# A minibinder against an Enterobacterales response regulator

The target was a two-component response regulator from Enterobacterales, possibly a single domain of the full protein.

Target sequence: MKAIIVEDEFLAQEELSYLIKQHSSITIEATFDDGLEVLKYLQNHQVDAIFLDINIPSLDGVLLAQNISKFAQRPAIIFITAYKEHAVEAFEIEAFDYILKPYHEARIVTMLQKLEAQHSRSQAQPNSSSRPDAAATALT

The binder was a 68-residue helical miniprotein.

Starting sequence: MSLTAEEIYRLYEELGSDEEAFEYLVDFLLREAKREGFRGFSRERLREVVRELIRKLRRKYRRRRRRQ

Here is the predicted structure of the unmutated complex.
Amino acid sequence: MKAIIVEDEFLAQEELSYLIKQHSSITIEATFDDGLEVLKYLQNHQVDAIFLDINIPSLDGVLLAQNISKFAQRPAIIFITAYKEHAVEAFEIEAFDYILKPYHEARIVTMLQKLEAQHSRSQAQPNSSSRPDAAATALT
Amino acid sequence: MSLTAEEIYRLYEELGSDEEAFEYLVDFLLREAKREGFRGFSRERLREVVRELIRKLRRKYRRRRRRQ
């Protein structure tokens, strides 16, 4: 499962990266502190999830999410933000989750478990006969 | 204090862009992480992430200079 983080505060970005690595198998492909850079990246890259703060420079995080939600293969959008008043917009674009800062670690862990479970279900195919057992993934 | 990666890189440049500037940044960010309640940062982890920050933004600014 591949994801990006969009957060302009350095320590907040690194803390979220740490929690994702510690509590999931999600690969963080890139991190961004600017919304226009995200749109450029997504022109040539597909990801399964985007962890997004609303307060980012150049492009409002809600506007960014609205643009991404129109993709044919849209990533899951998780808002992680101090801004409470955008929950309606998040619901309208069917965001996967909306997490308020400051957050407790357990809230992130719960979200990550749900996100990975949904992704695993979408990857389960009738003729997918070669899911290596966890040993092939765990041999790392 | 909520600093962006670009603000941290600018501070690195103002401090001389050398090994002393790097270690000052690591110490500063370690103090800021404690102040903000981020308990997952070790000095070693901060060294790794600051090195990557410097590498990424140095590359970004070299591209901007080429446009001039």

The site on the target ran from the loop residues D8 and E9 into a helical surface formed by F10, L11, A12, E14, E15, Y18, L19 and E105, mixing hydrophobic and acidic side chains. All structures and binding outcomes here came from prediction, and none was measured. Each mutant was made from the running best and compared with it, and every swap was in the binder.

## The N-terminal loop and target E9

The first mutant, S2G, removed a serine side chain that rested against target E9. The swap was predicted to be advantageous, and the mutant became the running best. Glycine only grazed target E9, so no added contact explained the gain.

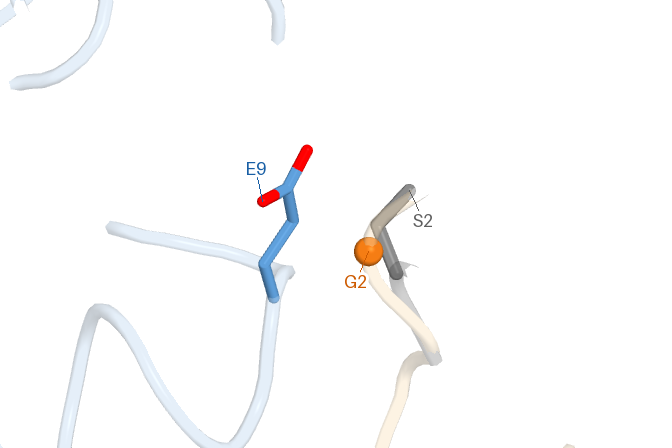
S2G beside target E9, with the old side chain in gray, the new one in orange and target residues in blue. Throughout, dashed lines are the polar contacts of just the one model drawn; the text follows the consensus of the predictions, so the two can differ.

G2R/T4N/F38N replaced that glycine, a threonine lying against target D8, and a phenylalanine in the loop after helix 2 that covered target L11, A12 and E15. The result was a large predicted loss, and the binder could no longer be placed reliably. Trading an aromatic ring for a small polar amide was a plausible cause, though the three swaps were not separated.

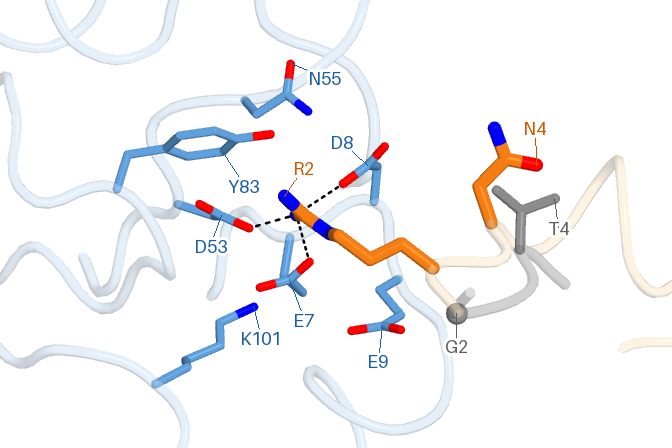
G2R and T4N, with target D8, E9 and surrounding residues.

## Helix 3 and the loop before it

L53M changed a helix 3 leucine that packed against target F10. It was predicted to be tolerated, with no real change, and was not carried forward. Methionine kept the contact, and binder V50 also reached the ring, suggesting that either hydrophobic side chain could serve here.

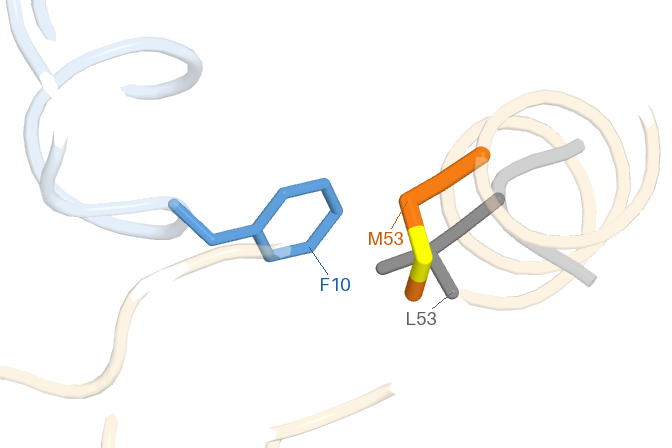
L53M next to target F10.

R45T replaced a helix 3 arginine that hydrogen-bonded to the backbone of target E14, formed a salt bridge with its side chain and lay against target Y18. This single swap was predicted to be severely damaging. No dependable binding arrangement remained, probably because threonine had neither the reach nor the charged guanidinium group to take over those interactions.

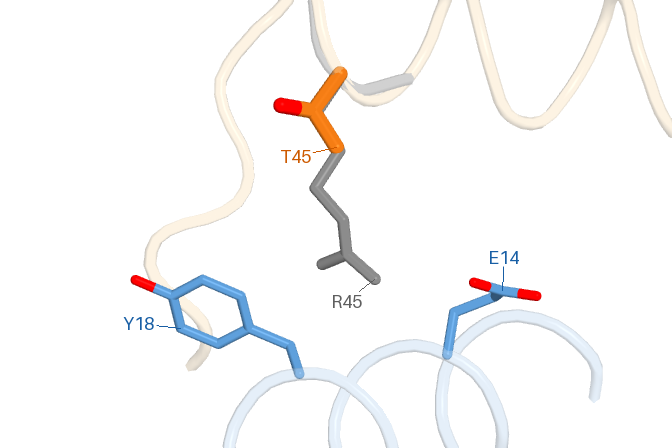
R45T laid onto the earlier design's pose, with target E14 and Y18.

In F38L, leucine took the place of the loop phenylalanine covering target L11, A12 and E15. A predicted loss followed. Leucine held on to target L11 and E15 but missed A12. The backbone hydrogen bond from binder R39 to target E15 also went, as did the salt bridge from binder R45 to target E14. The broader ring may have both filled the patch and steadied its neighbours.

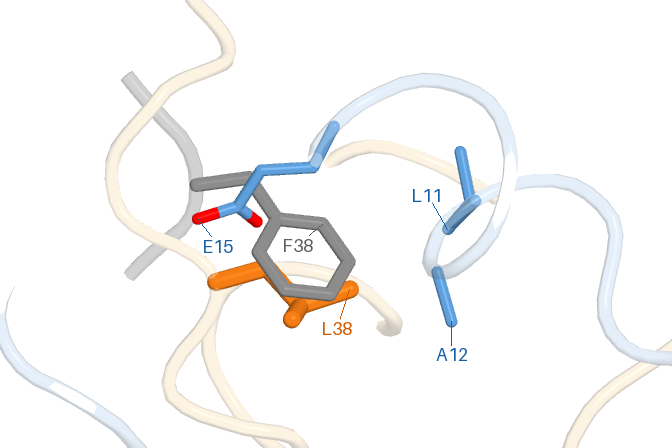
F38L with target L11, A12 and E15.

F41I altered the other phenylalanine in that loop, which touched target L11, E14 and E15. It was predicted to be damaging. Isoleucine no longer reached target E14, and binder R45 lost its hydrogen bond to that residue's backbone. Hydrophobicity alone seemed insufficient when the side chain was shorter and branched.

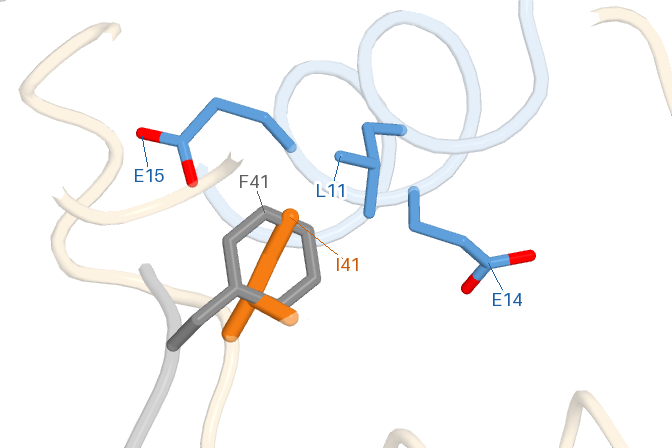
F41I with target L11, E14 and E15.

## The binder loops and the acidic side chains

G2P/A33S/G40E changed a glycine brushing target E9, a helix 2 alanine at the fringe of target L11, and a loop glycine whose backbone hydrogen-bonded to target E15. The combination was predicted to be tolerated, leaving the running best unchanged. Proline packed against target E9, while serine stayed peripheral. Glutamate kept the backbone bond and lay across target E15, Y18 and L19, but brought its charge near target E15 and E105. Binder E36 also approached target E9, and binder R45 lost its salt bridge. Better packing and poorer electrostatics may have cancelled out.

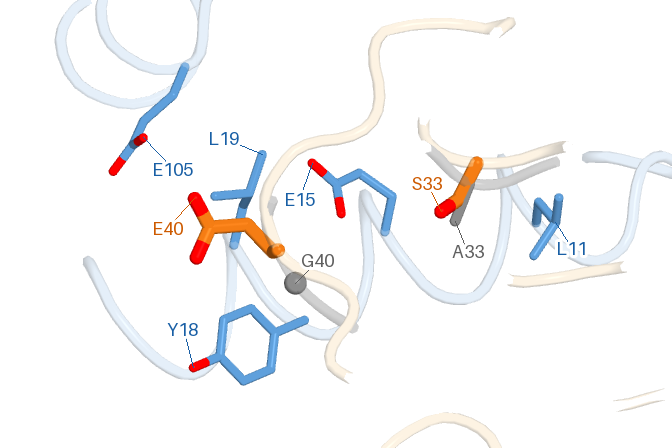
G40E and A33S with target L11, E15, Y18, L19 and E105.

L3D/R45M swapped a leucine whose backbone hydrogen-bonded to that of target F10, together with the arginine engaging target E14 and Y18. The predicted loss was large, with no credible placement of the binder. Methionine could not reproduce arginine's polar bonds, an explanation consistent with R45T, but an aspartate near the target's acidic loop may also have contributed.

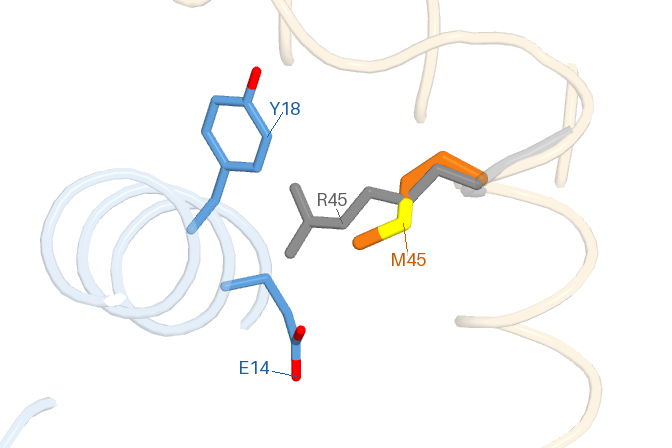
R45M superimposed on the earlier design's pose, with target E14 and Y18.

G2L put a bulky side chain where glycine had only skimmed target E9. The prediction was neutral, and glycine was retained. Leucine packed against target E9 and L11 without benefit. Its acceptance suggested that the earlier gain from glycine had not been simply a matter of small size.

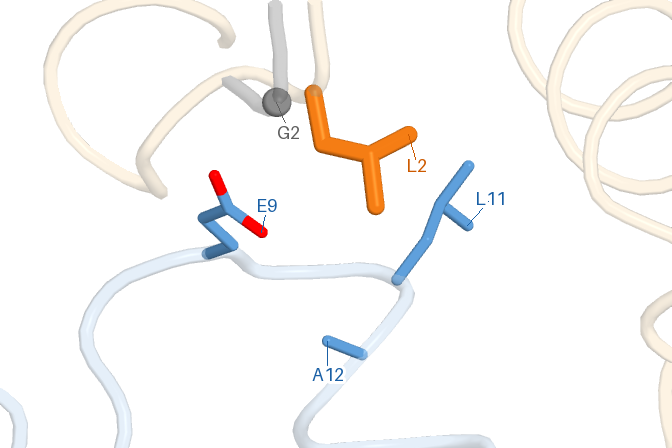
G2L with target E9, L11 and A12.

L3M/G40H changed two loop residues that made backbone hydrogen bonds, to target F10 and E15 respectively. The pair brought a predicted gain and joined S2G in the running best. Methionine preserved the backbone pairing with target F10. Histidine packed against target E15 and Y18 and hydrogen-bonded to target E105, although binder positions 39 and 40 lost their backbone bonds to target E15, and binder E36 sat near the like charge of target E9. A ring able to pack and to donate a hydrogen bond plausibly suited this acidic, partly aromatic patch, but neither swap was tested alone.

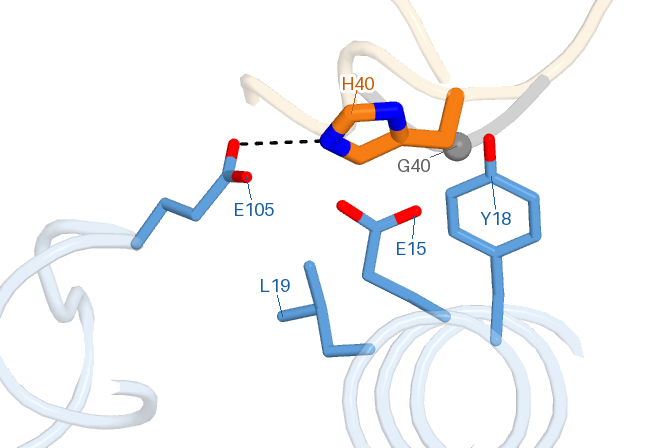
G40H among target E15, Y18, L19 and E105.

G2N/T4R/E36Y replaced the glycine, whose backbone now hydrogen-bonded to target E9, the threonine against target D8, and the helix 2 glutamate near target E9. This mutant was predicted to be damaging. Arginine added a salt bridge to target D8, and tyrosine removed the like-charge pairing without finding a stable contact, while asparagine lost the bond to target E9. That loss may have mattered, but the contacts did not single out a cause.

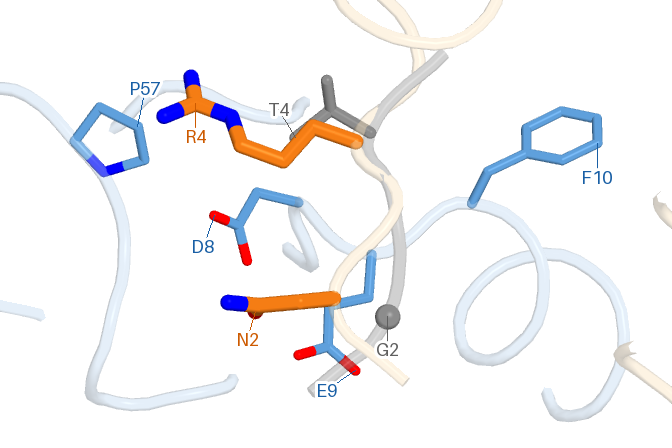
T4R and G2N with target D8, E9, F10 and P57.

## The helical face from target F10 to Y18

F38P/F41D/L46V changed both loop phenylalanines, which together covered target L11, A12, E14 and E15, and a helix 3 leucine in marginal contact with target L11. It was predicted to be highly damaging, and no reliable complex emerged. Removing both rings probably stripped away much of the packing, while aspartate would have faced target glutamates and proline could have distorted the loop.

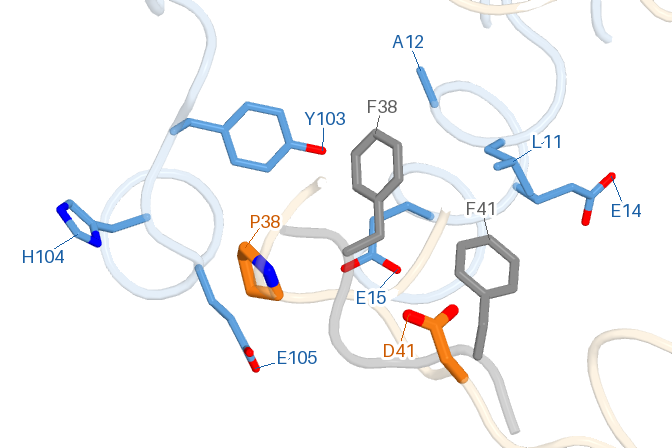
F38P and F41D laid onto the earlier design's pose, with target residues including L11, A12, E14 and E15.

A5S added a hydroxyl to a helix 1 alanine that lightly touched target D8 and F10. The swap was predicted to be tolerated but was not kept. Serine made the same glancing contacts, as might be expected of a small change at the rim.

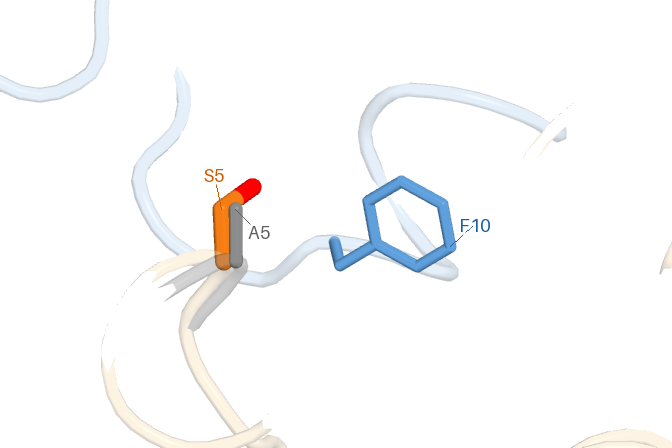
A5S near target F10.

H40K/V49F replaced the histidine contacting target E15, Y18 and E105 and a helix 3 valine set against target F10 and E14. A large predicted loss resulted, leaving the binder's position uncertain. Phenylalanine may have been too bulky for the valine's space, or lysine, despite its complementary charge, a poor substitute for the histidine ring.

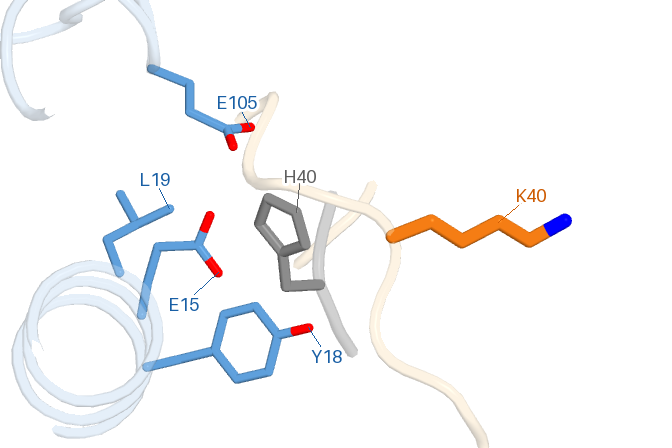
H40K overlaid on the earlier design's pose, with target E15, Y18, L19 and E105.

M1S/R39K/V49L changed two loop residues that only brushed target E9 and E15, respectively, along with the same valine against target F10 and E14. The mutant was predicted to be advantageous, and all three swaps entered the running best. Serine and lysine remained peripheral, leucine kept the valine's partners, and binder H40 gained packing against target E105. A slightly larger aliphatic side chain may have filled position 49 better, though its contribution was not isolated.

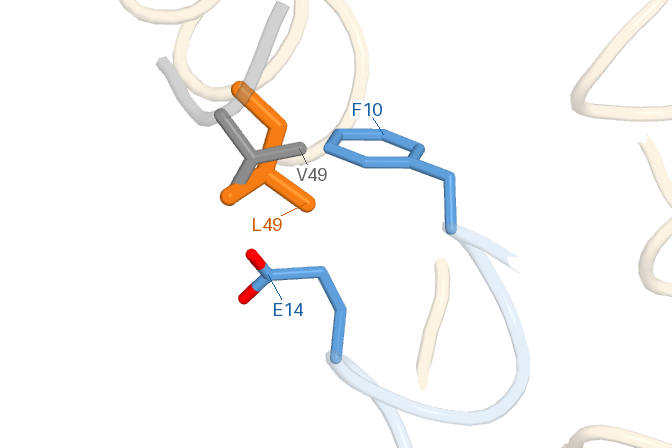
V49L with target F10 and E14.

L49W further enlarged the side chain lying against target F10 and E14. The predicted loss was severe. Tryptophan contacted target E14 and Y18 but left F10, binder H40 picked up target L19, and binder R45 lost its hydrogen bond to the target E14 backbone. The indole apparently did not fit where leucine had, which agreed with the possibility of crowding in the V49F mutant.

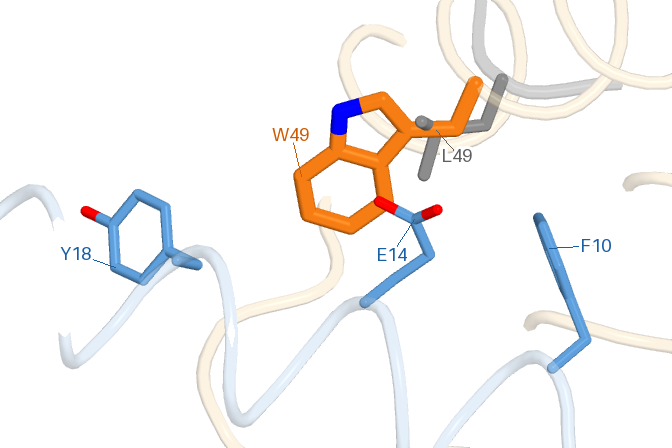
L49W with target F10, E14 and Y18.

E32M/F38L combined a swap at a helix 2 glutamate just within reach of target L11 with replacement of the phenylalanine over target L11, A12 and E15. Together they were predicted to be damaging. Methionine packed against target L11, binder R45 regained its salt bridge to target E14, and binder E36 was no longer close to target E9. Leucine again missed target A12, however. Given the result for F38L alone, those additions probably failed to make up for the missing ring.

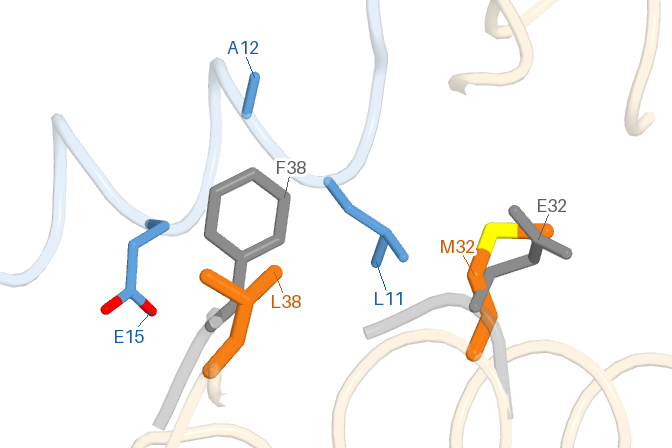
F38L and E32M with target L11, A12 and E15.

A5K/H40Y/R45Y replaced the alanine grazing target F10, the histidine against target E15, Y18 and E105, and the arginine bridging target E14 and Y18. This produced a predicted loss. Lysine formed a salt bridge with target D33, and both it and binder L29 packed against target F10, which binder L49 no longer did. Binder Y40 contacted target E15, Y18 and L19 and kept the hydrogen bond to target E105. Binder Y45 still met target Y18 but lacked the bond to the target E14 backbone, a plausible cause of the loss that could not be separated from the other swaps.

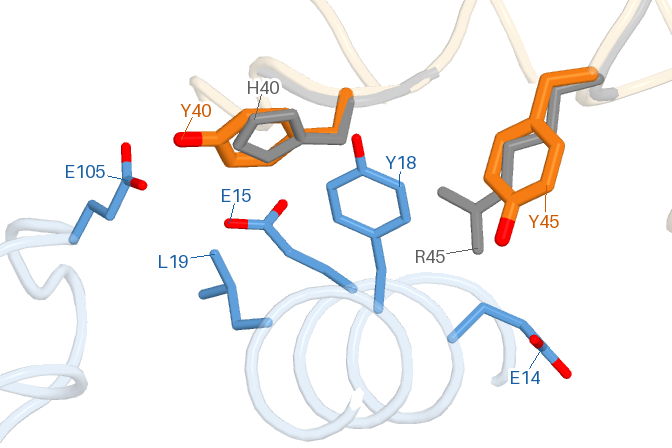
H40Y and R45Y with target E14, E15, Y18, L19 and E105.

L53M was made again on the newer running best, where the leucine still lay against target F10. Once more it was predicted to be tolerated, and it was not adopted. Methionine maintained the contact while binder L49 lost its own with target F10, suggesting some latitude in how that ring was covered.

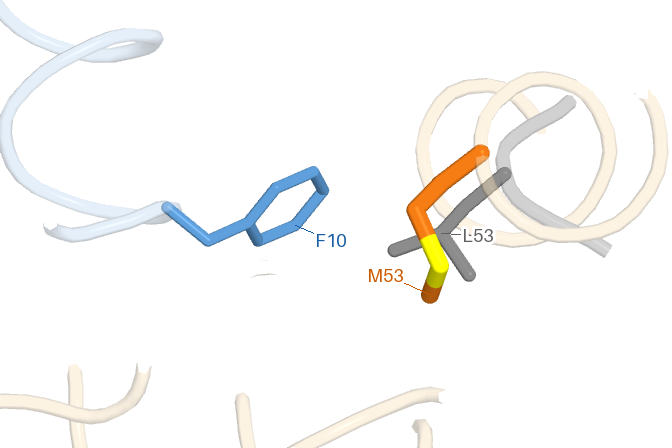
L53M beside target F10.

## The whole interface

The best design overall was the M1S/R39K/V49L mutant, which carried M1S/S2G/L3M/R39K/G40H/V49L relative to the start. It showed a large predicted gain over the starting design, and its interface was modelled with confidence.

Final sequence: SGMTAEEIYRLYEELGSDEEAFEYLVDFLLREAKREGFKHFSRERLRELVRELIRKLRRKYRRRRRRQ

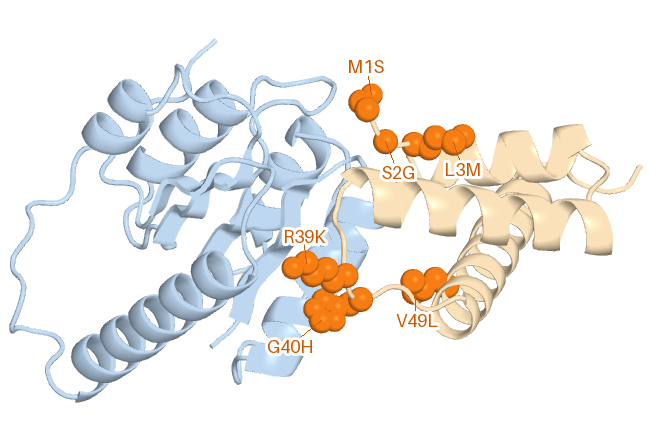
The final complex, with the target in pale blue, the binder in pale orange and side chains that differ from the start as orange spheres.

The predictions favored phenylalanines at binder positions 38 and 41 over target L11 and its neighbours, and an arginine at 45 reaching the target E14 backbone and Y18. Around target F10, they favored medium-sized, nonaromatic hydrophobic side chains: leucine at binder position 49 and leucine or methionine at 53, alongside the untested binder I8. The preferred loops had glycine at 2 and methionine at 3, bonding through their backbones to target E9 and F10, and histidine at 40 reaching target E105. Support for binder M3, H40 and L49 as improvements came only from combined swaps.

The predictions argued against smaller side chains at binder positions 38 and 41, replacing the arginine at 45, and bulky aromatics at 49. They favored preserving these central contacts over adding salt bridges at the rim, since mutants with new bridges to target D8 or D33 were still predicted losses.